Student: What are the two sequences we start from?

Tutor: The target is a MerR family transcriptional regulator from bacteria, possibly a single domain of it. MerR proteins bind DNA and control transcription.
Target sequence: MKPLSTIIPDCVVWTTNDALANAMNISLTQLRRDAAVLKALGLIRQLQLEETQQRYKGFDRRDSEIMWLFRQLVRERGRTQAINSIHQTIEEFYHRERDRQESSRAS
The binder is a minibinder, a small designed protein.
Starting binder sequence: QPRALPVAFHARPSASPRERREIARDGARVAARIARLPGMSSDSAREPSPANRRRVRALLRRFVRRHPGARATAGDIEVRLD

In silico complex, binder last:
Amino acid sequence: MKPLSTIIPDCVVWTTNDALANAMNISLTQLRRDAAVLKALGLIRQLQLEETQQRYKGFDRRDSEIMWLFRQLVRERGRTQAINSIHQTIEEFYHRERDRQESSRAS
Amino acid sequence: QPRALPVAFHARPSASPRERREIARDGARVAARIARLPGMSSDSAREPSPANRRRVRALLRRFVRRHPGARATAGDIEVRLD
């Protein structure tokens, strides 16, 4: 699994749907389908603004990371297996991030 | 679905996690303002009109003034403080 930094610079904290879809090389329809699944699973929040903002909905960095992990699972294992694996994949990813940060506290 | 301008907001490298969340939240609000500009929701030209380009740039300029070191992009428009 590749980190989000391979497709979106680390300093990017928020993108529209279009920007993330472009970065992941998927259609807006695929992006919205993935987001609907992850939202139904309670894994992303996608910043909830007024309904009139539909065209410029987007993702903060954490939601974008989860979107990217899920898309890679879909590509690797298909949609059904990705759905079954996503919770564990997220937990493993953020455990590795915590361990890496703790290891870098050399003194 | 009608196409939209891809928009992204960048925090400065040293921003804390709380600053990054605040910038992301404010960025989402700016993107919502861009969405409500006249003609931005239409299926007309791929690029925003010259007037809308000016309006977008102004919105992004106000955003970067609120967040030191931030940068914002909307299509080929990029705004940051020097």

Student: Where does the binder sit?

Tutor: On a mixed surface of the target: a strand, Val13 to Thr16, flanked by loops and helices. Trp14 and Tyr56 offer aromatic surface, while Asp10, Asp18, Arg32 and Arg61 bring charge. The binder lays its own short strand, residues 7 to 10, beside the target's, with backbone hydrogen bonds between them. Its first helix covers Val13, Trp14 and Tyr56, largely with small alanines. Bear in mind that the structures and the binding outcomes here are all computed, and none has been measured.

Student: Start with Met40→Phe, in a binder loop. Is predicted binding to the target preserved, improved or reduced?

Tutor: Reduced, the model says, so the incumbent remains the starting design. Met40 lies only at the fringe of the target's Arg55 and Tyr56, and Phe40 is marginally near Tyr56 alone. Contacts this slight don't really explain the loss.

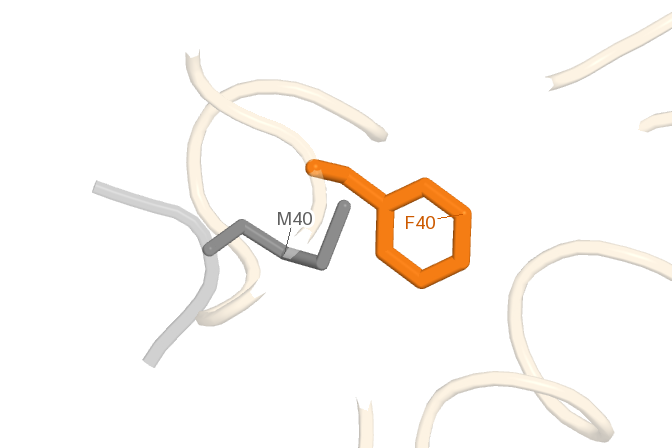
Met40→Phe in close-up, old side chain gray and new one orange, with the old binder laid onto the new pose; target residues are blue in these views, but none is close enough to be drawn here. In every panel, a dashed line is a polar contact in that particular model; the text counts only contacts that most of the models share.

Student: Next is Ala8→Gly, in the binder's strand. Compare the mutant with the incumbent: which is predicted to bind more tightly?

Tutor: The incumbent, by a wide margin, and it stays. Ala8 makes light contact with the target's Val12, Trp14 and Thr15. With Gly8, the model no longer places this residue reliably. Glycine has no side chain and gives the backbone more freedom, which may unsettle a strand that needs to hold its shape.

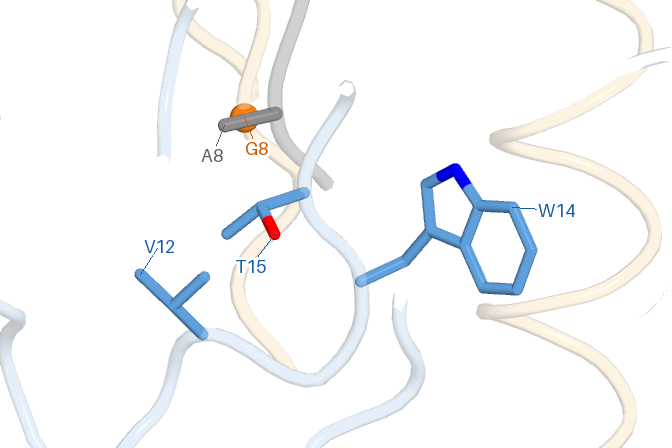
Ala8→Gly in close-up, with target residues Val12, Trp14 and Thr15.

Student: What about His10→Tyr, at the end of that strand? Does predicted binding survive it intact?

Tutor: Yes, and it improves, so this mutant becomes the incumbent. Both His10 and Tyr10 rest against the target's Cys11 and Val12. Elsewhere, binder Ala31 gains contact with Tyr56, while binder Pro13 loses its contact with Cys11. A likely reason is that tyrosine's larger aromatic ring covers this mostly apolar patch better than histidine does.

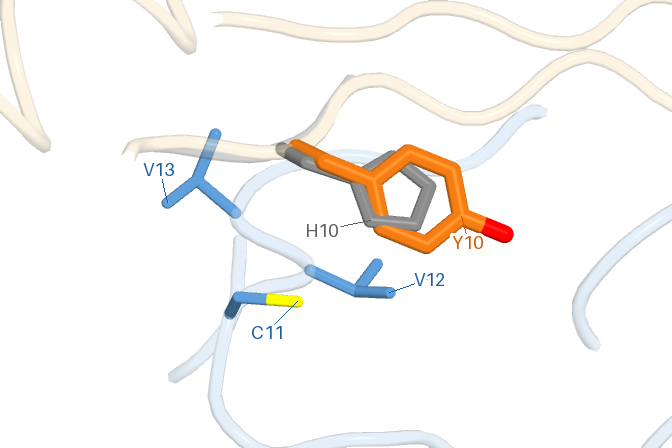
His10→Tyr in close-up, with target residues Cys11, Val12 and Val13.

Student: Then is the ring itself needed? Take Tyr10→Leu. Would that mutant be expected to bind weaker than the incumbent, or stronger?

Tutor: Probably neither; the two are predicted to be roughly equal, and the incumbent keeps Tyr10. Leu10 still covers Cys11 and Val12. Binder Pro13 regains Cys11, and Ala31 loses Tyr56. It seems a sizeable greasy side chain can serve here without being aromatic.

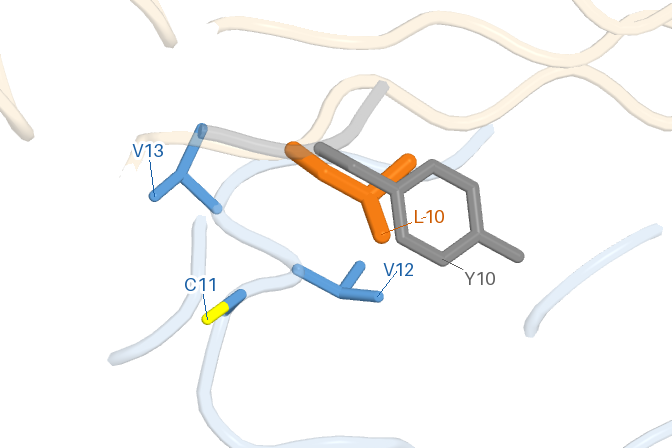
Tyr10→Leu in close-up, with target residues Cys11, Val12 and Val13.

Student: Now the helix: Ala28→Leu. Any predicted binding penalty?

Tutor: Yes, a large one, and the incumbent stands. Ala28 sits against the target's Trp14. Leu28 reaches further, to Trp14, Leu47, Leu49 and Tyr56, yet the prediction is much poorer. More contact is not automatically better: the extra bulk probably crowds a helix that lies close to the target.

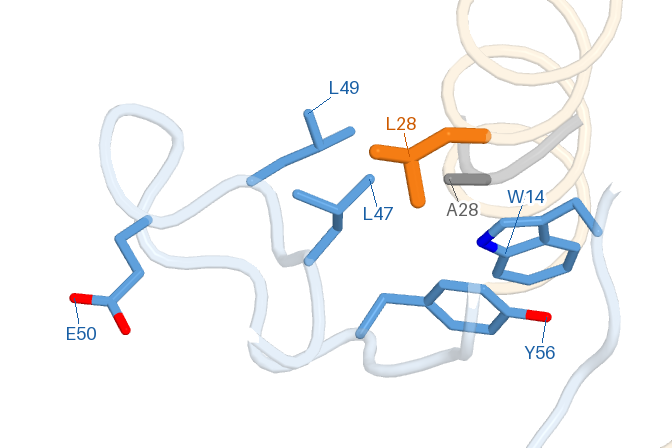
Ala28→Leu in close-up, with target residues Trp14, Leu47, Leu49, Glu50 and Tyr56.

Student: Arg3→Glu reverses a charge in the loop near the binder's start. Is predicted binding preserved, improved or reduced?

Tutor: Reduced, and the incumbent keeps Arg3. That arginine forms a salt bridge with the target's Asp18. Glu3 has only marginal contact with Asp18, and both are negative, so an attraction is probably exchanged for mild repulsion.

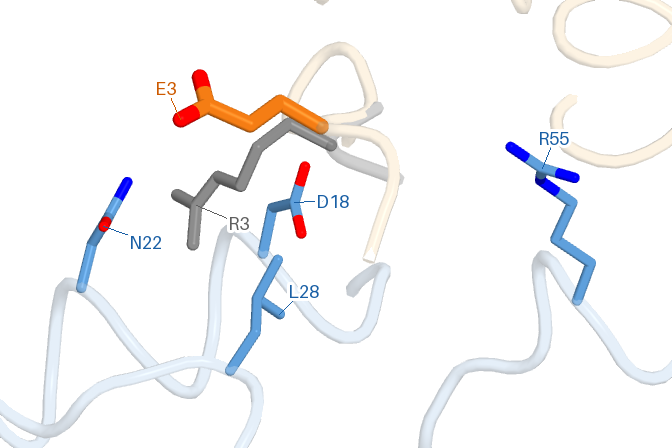
Arg3→Glu in close-up, with target residues Asp18, Asn22, Leu28 and Arg55.

Student: Arg20→His is on the first helix. Compare the mutant with the incumbent: which is predicted to bind more tightly?

Tutor: The incumbent, by far, so Arg20 stays. Its side chain hydrogen-bonds to the backbone of the target's Asp10 and also lies against Val13. His20 keeps the Val13 contact but loses the hydrogen bond, probably because it is shorter. Arg20 also sits near the target's Arg61, a like charge, but relieving that does not rescue the mutant.

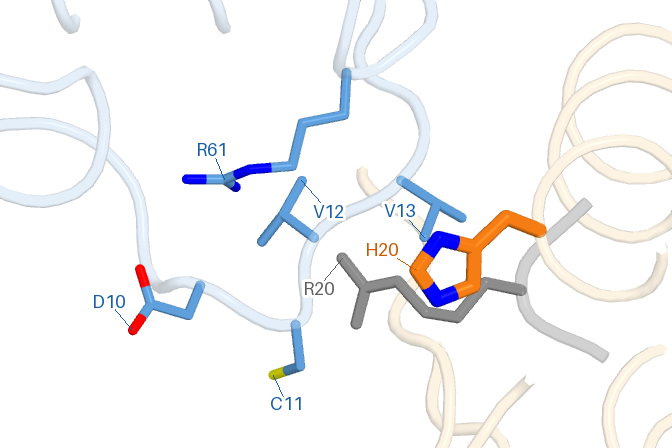
Arg20→His in close-up, with target residues Asp10, Cys11, Val12, Val13 and Arg61.

Student: Back to the end of the strand, with Tyr10→Val. Does predicted binding survive intact?

Tutor: No, it weakens greatly, and Tyr10 remains in the incumbent. Val10 still meets Cys11 and Val12, binder Pro13 regains Cys11, and binder Arg25 gains Leu47. So the contact list alone doesn't account for the loss. Valine is smaller than either tyrosine or leucine, so it may cover the patch too thinly.

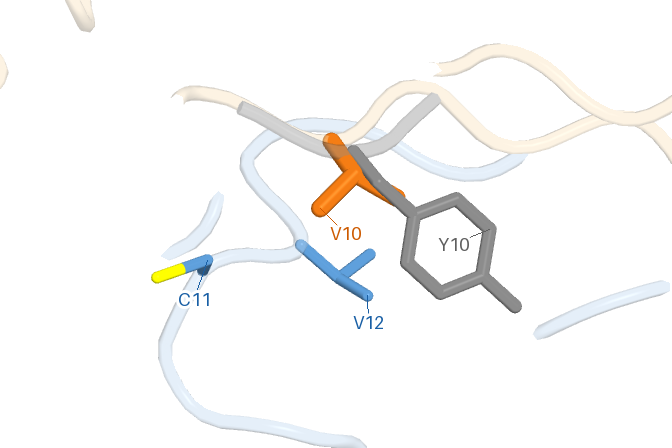
Tyr10→Val in close-up, with target residues Cys11 and Val12.

Student: Ala24→Glu puts a charge on the helix. Would the mutant be expected to bind weaker than the incumbent, or stronger?

Tutor: Weaker, most likely, and by a lot; the incumbent is unchanged. Ala24 nestles against the target's Val13 and Trp14. Glu24 keeps Trp14 but loses Val13 and comes close to Asp60, another negative charge. Binder Ala31 also loses Tyr56. A large charged group probably suits this apolar contact poorly, and the nearby like charge may add to the trouble.

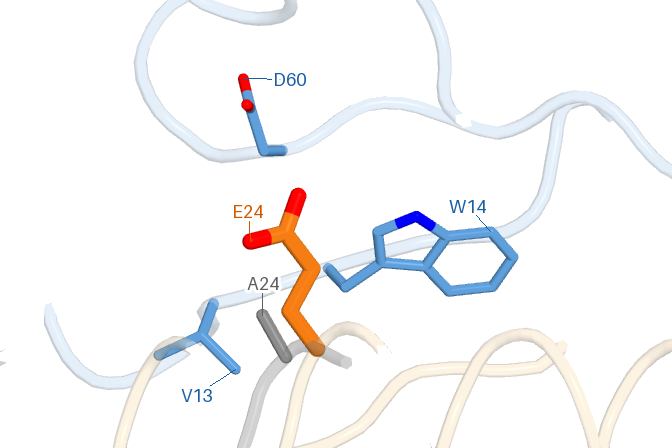
Ala24→Glu in close-up, with target residues Val13, Trp14 and Asp60.

Student: If leucine is too much at position 28, perhaps something smaller fits. Any predicted penalty from Ala28→Val?

Tutor: Yes, again a large one, and Ala28 stays. Val28 keeps Trp14 and adds Leu49, while binder Arg3 gains contact with the target's Leu28. None of that helps. Valine is smaller than leucine but still bulkier than alanine, which fits the idea that there is little room here.

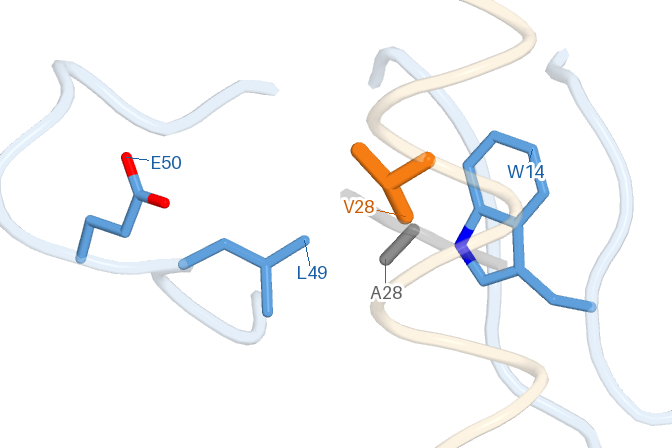
Ala28→Val in close-up, with target residues Trp14, Leu49 and Glu50.

Student: Ala4→Val is a similar change, but in the loop before the strand. Is predicted binding preserved, improved or reduced?

Tutor: Sharply reduced, so the incumbent holds. In the incumbent, the backbone of Ala4 hydrogen-bonds to the target's Asp18, and Val4 keeps that bond. The listed contacts therefore don't explain the drop. The added bulk may strain the loop, but that is only a guess.

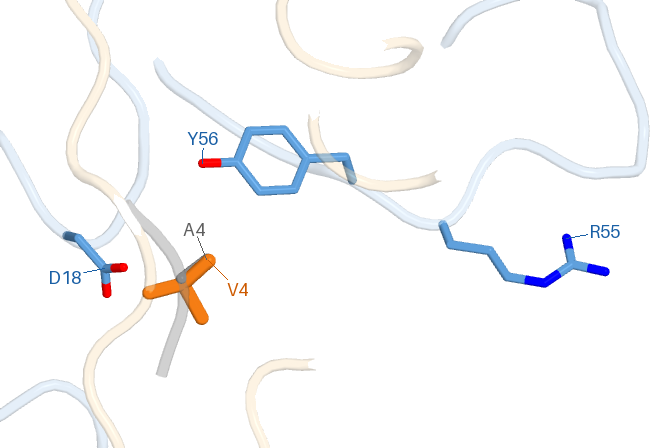
Ala4→Val in close-up, with target residues Asp18, Arg55 and Tyr56.

Student: Gln1→Tyr, at the very first residue: which is predicted to bind more tightly, the mutant or the incumbent?

Tutor: The incumbent does, and it keeps Gln1. Gln1 only grazes the target's Arg32, whereas Tyr1 lies firmly against it. Binder Ala4 gains Arg55, but Ala31 loses Tyr56. The better local contact doesn't pay off, and the contacts don't clearly say why.

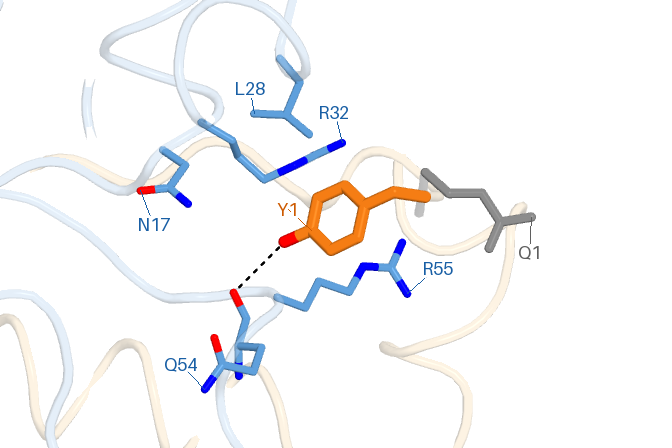
Gln1→Tyr in close-up, with target residues Asn17, Leu28, Arg32, Gln54 and Arg55.

Student: Glu24 sat near a negative Asp60, so try the opposite charge: Ala24→Lys. Does predicted binding survive intact?

Tutor: No, it weakens severely, and Ala24 stays. Ala24 touches Val13 and Trp14, but the model finds no dependable placement for Lys24. Since both charges fail, repulsion from Asp60 can't be the whole story. The shared problem is probably a long, charged side chain where a small apolar one fits.

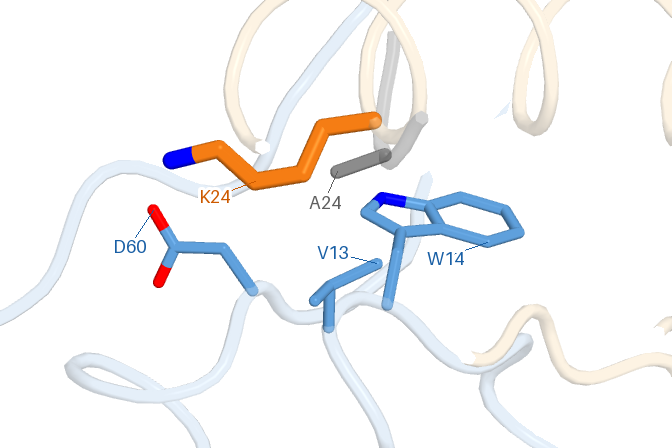
Ala24→Lys in close-up, with target residues Val13, Trp14 and Asp60.

Student: Val7→Phe enlarges a residue in the strand. Is the mutant expected to bind weaker than the incumbent, or stronger?

Tutor: Much weaker, most likely, and the incumbent keeps Val7. Both residues make the same backbone hydrogen bonds with the target's Thr16 and lie against it. Phe7 also reaches Tyr56, while binder Ala31 loses that residue. The ring is probably too big for the space, even with the strand pairing kept.

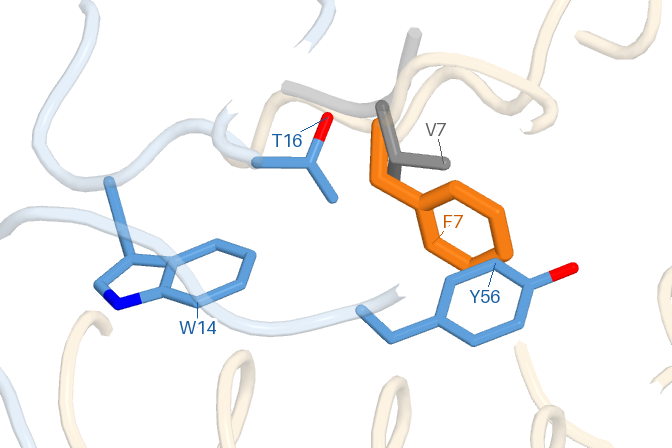
Val7→Phe in close-up, with target residues Trp14, Thr16 and Tyr56.

Student: Gln1→Asn keeps the same chemistry on a shorter side chain. Any predicted binding penalty?

Tutor: Yes, a penalty, so Gln1 stays. Gln1 has a light contact with Arg32, and Asn1 has no lasting contact with the target at all. The shorter side chain probably can't reach.

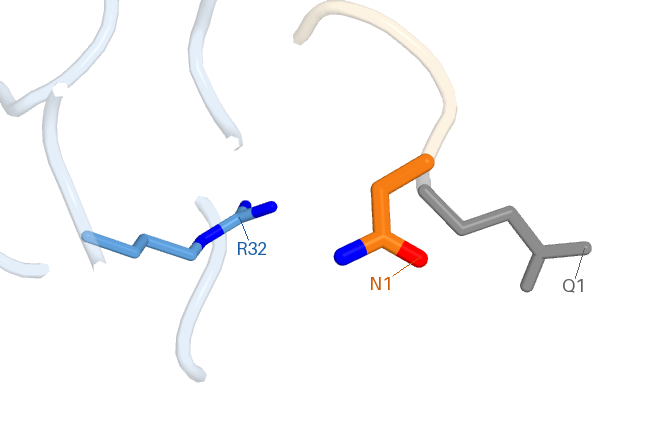
Gln1→Asn in close-up, with target residue Arg32.

Student: Ala11→Ile sits just past the strand. Is predicted binding preserved, improved or reduced?

Tutor: Greatly reduced, and the incumbent is unchanged. Ala11 shares a backbone hydrogen bond with the target's Cys11. With Ile11, the model can't settle on a trustworthy position for the residue. The bulkier side chain probably disturbs this close backbone pairing.

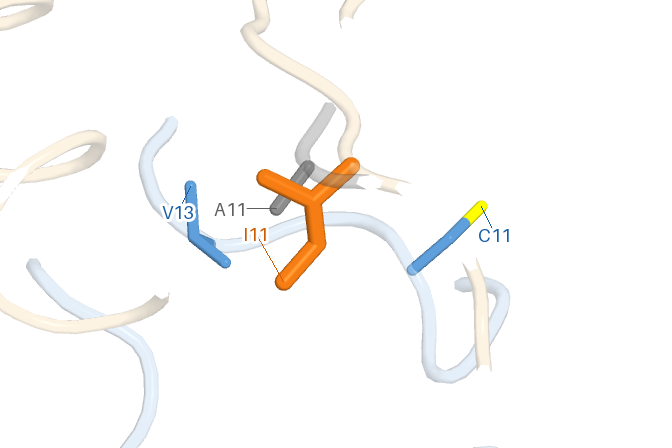
Ala11→Ile in close-up, with target residues Cys11 and Val13.

Student: Ala31→Ser makes a helix residue slightly polar. Which is predicted to bind more tightly, the mutant or the incumbent?

Tutor: The mutant, and it becomes the new incumbent. Ala31 rests on the target's Trp14 and Tyr56; Ser31 has only light contact with Trp14, Thr16 and Tyr56. Binder Pro13 regains Cys11. Serine is nearly as small as alanine, so the helix can probably stay close, but the contacts don't explain why the prediction improves.

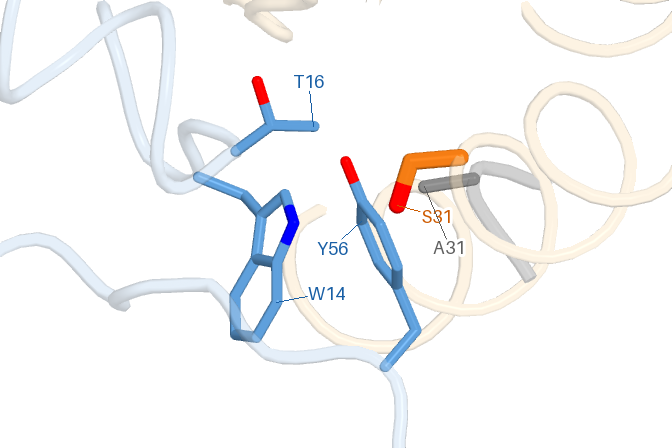
Ala31→Ser in close-up, with target residues Trp14, Thr16 and Tyr56.

Student: So which design comes out best overall?

Tutor: The one carrying both His10→Tyr and Ala31→Ser, predicted to be far better than the start.
Final binder sequence: QPRALPVAFYARPSASPRERREIARDGARVSARIARLPGMSSDSAREPSPANRRRVRALLRRFVRRHPGARATAGDIEVRLD

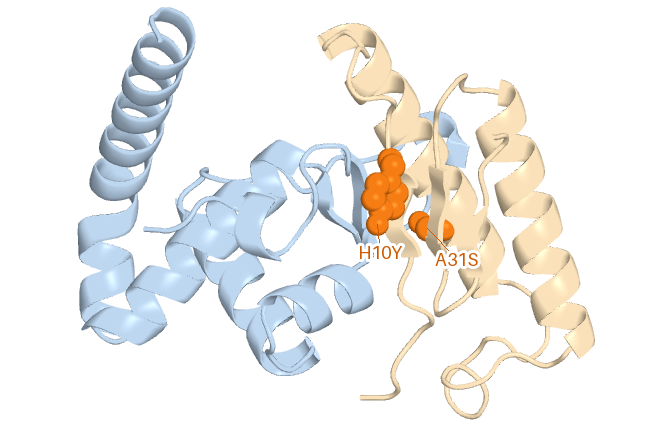
The whole final complex, target in pale blue and binder in pale orange, with the side chains that differ from the start shown as orange spheres.

Student: What does this target want from a binder?

Tutor: First, a strand that pairs with its own. Binder Val7, Phe9 and Ala11 share backbone hydrogen bonds with the target's Thr16, Val13, Trp14 and Cys11. The predictions favor valine at position 7 over phenylalanine, and alanine at 8 and 11 over glycine and isoleucine respectively. Phe9 lies on Trp14, but no replacement tests it.

At position 10, facing Cys11 and Val12, they favor a sizeable side chain with apolar surface. Tyrosine and leucine look equivalent, histidine is poorer than tyrosine, and valine is much poorer.

Student: And the helix?

Tutor: Keep it small where it meets the target. Alanine is favored at 24, where either charge is costly, and at 28, where even valine is too much. Position 31 takes serine over alanine, for reasons that remain unclear. Arg20 is the exception: a long side chain that reaches the backbone of Asp10, which histidine fails to replace.

Student: What about the edges?

Tutor: Keep a positive charge at position 3 for Asp18, and alanine at 4. At position 1, glutamine is favored over both asparagine and tyrosine; in the final model it hydrogen-bonds to Arg32. Met40 is favored over phenylalanine, though its contacts are too faint to say why.

Student: And what should a designer avoid?

Tutor: Adding bulk just to collect contacts. Leu28, Val28, Phe7 and Tyr1 all touch more of the target at their own positions, yet all are predicted to bind worse. Avoid charges on the helix's apolar face too, and negative charge beside Asp18. These are preferences of the predictions; whether any of these designs really binds is still unknown.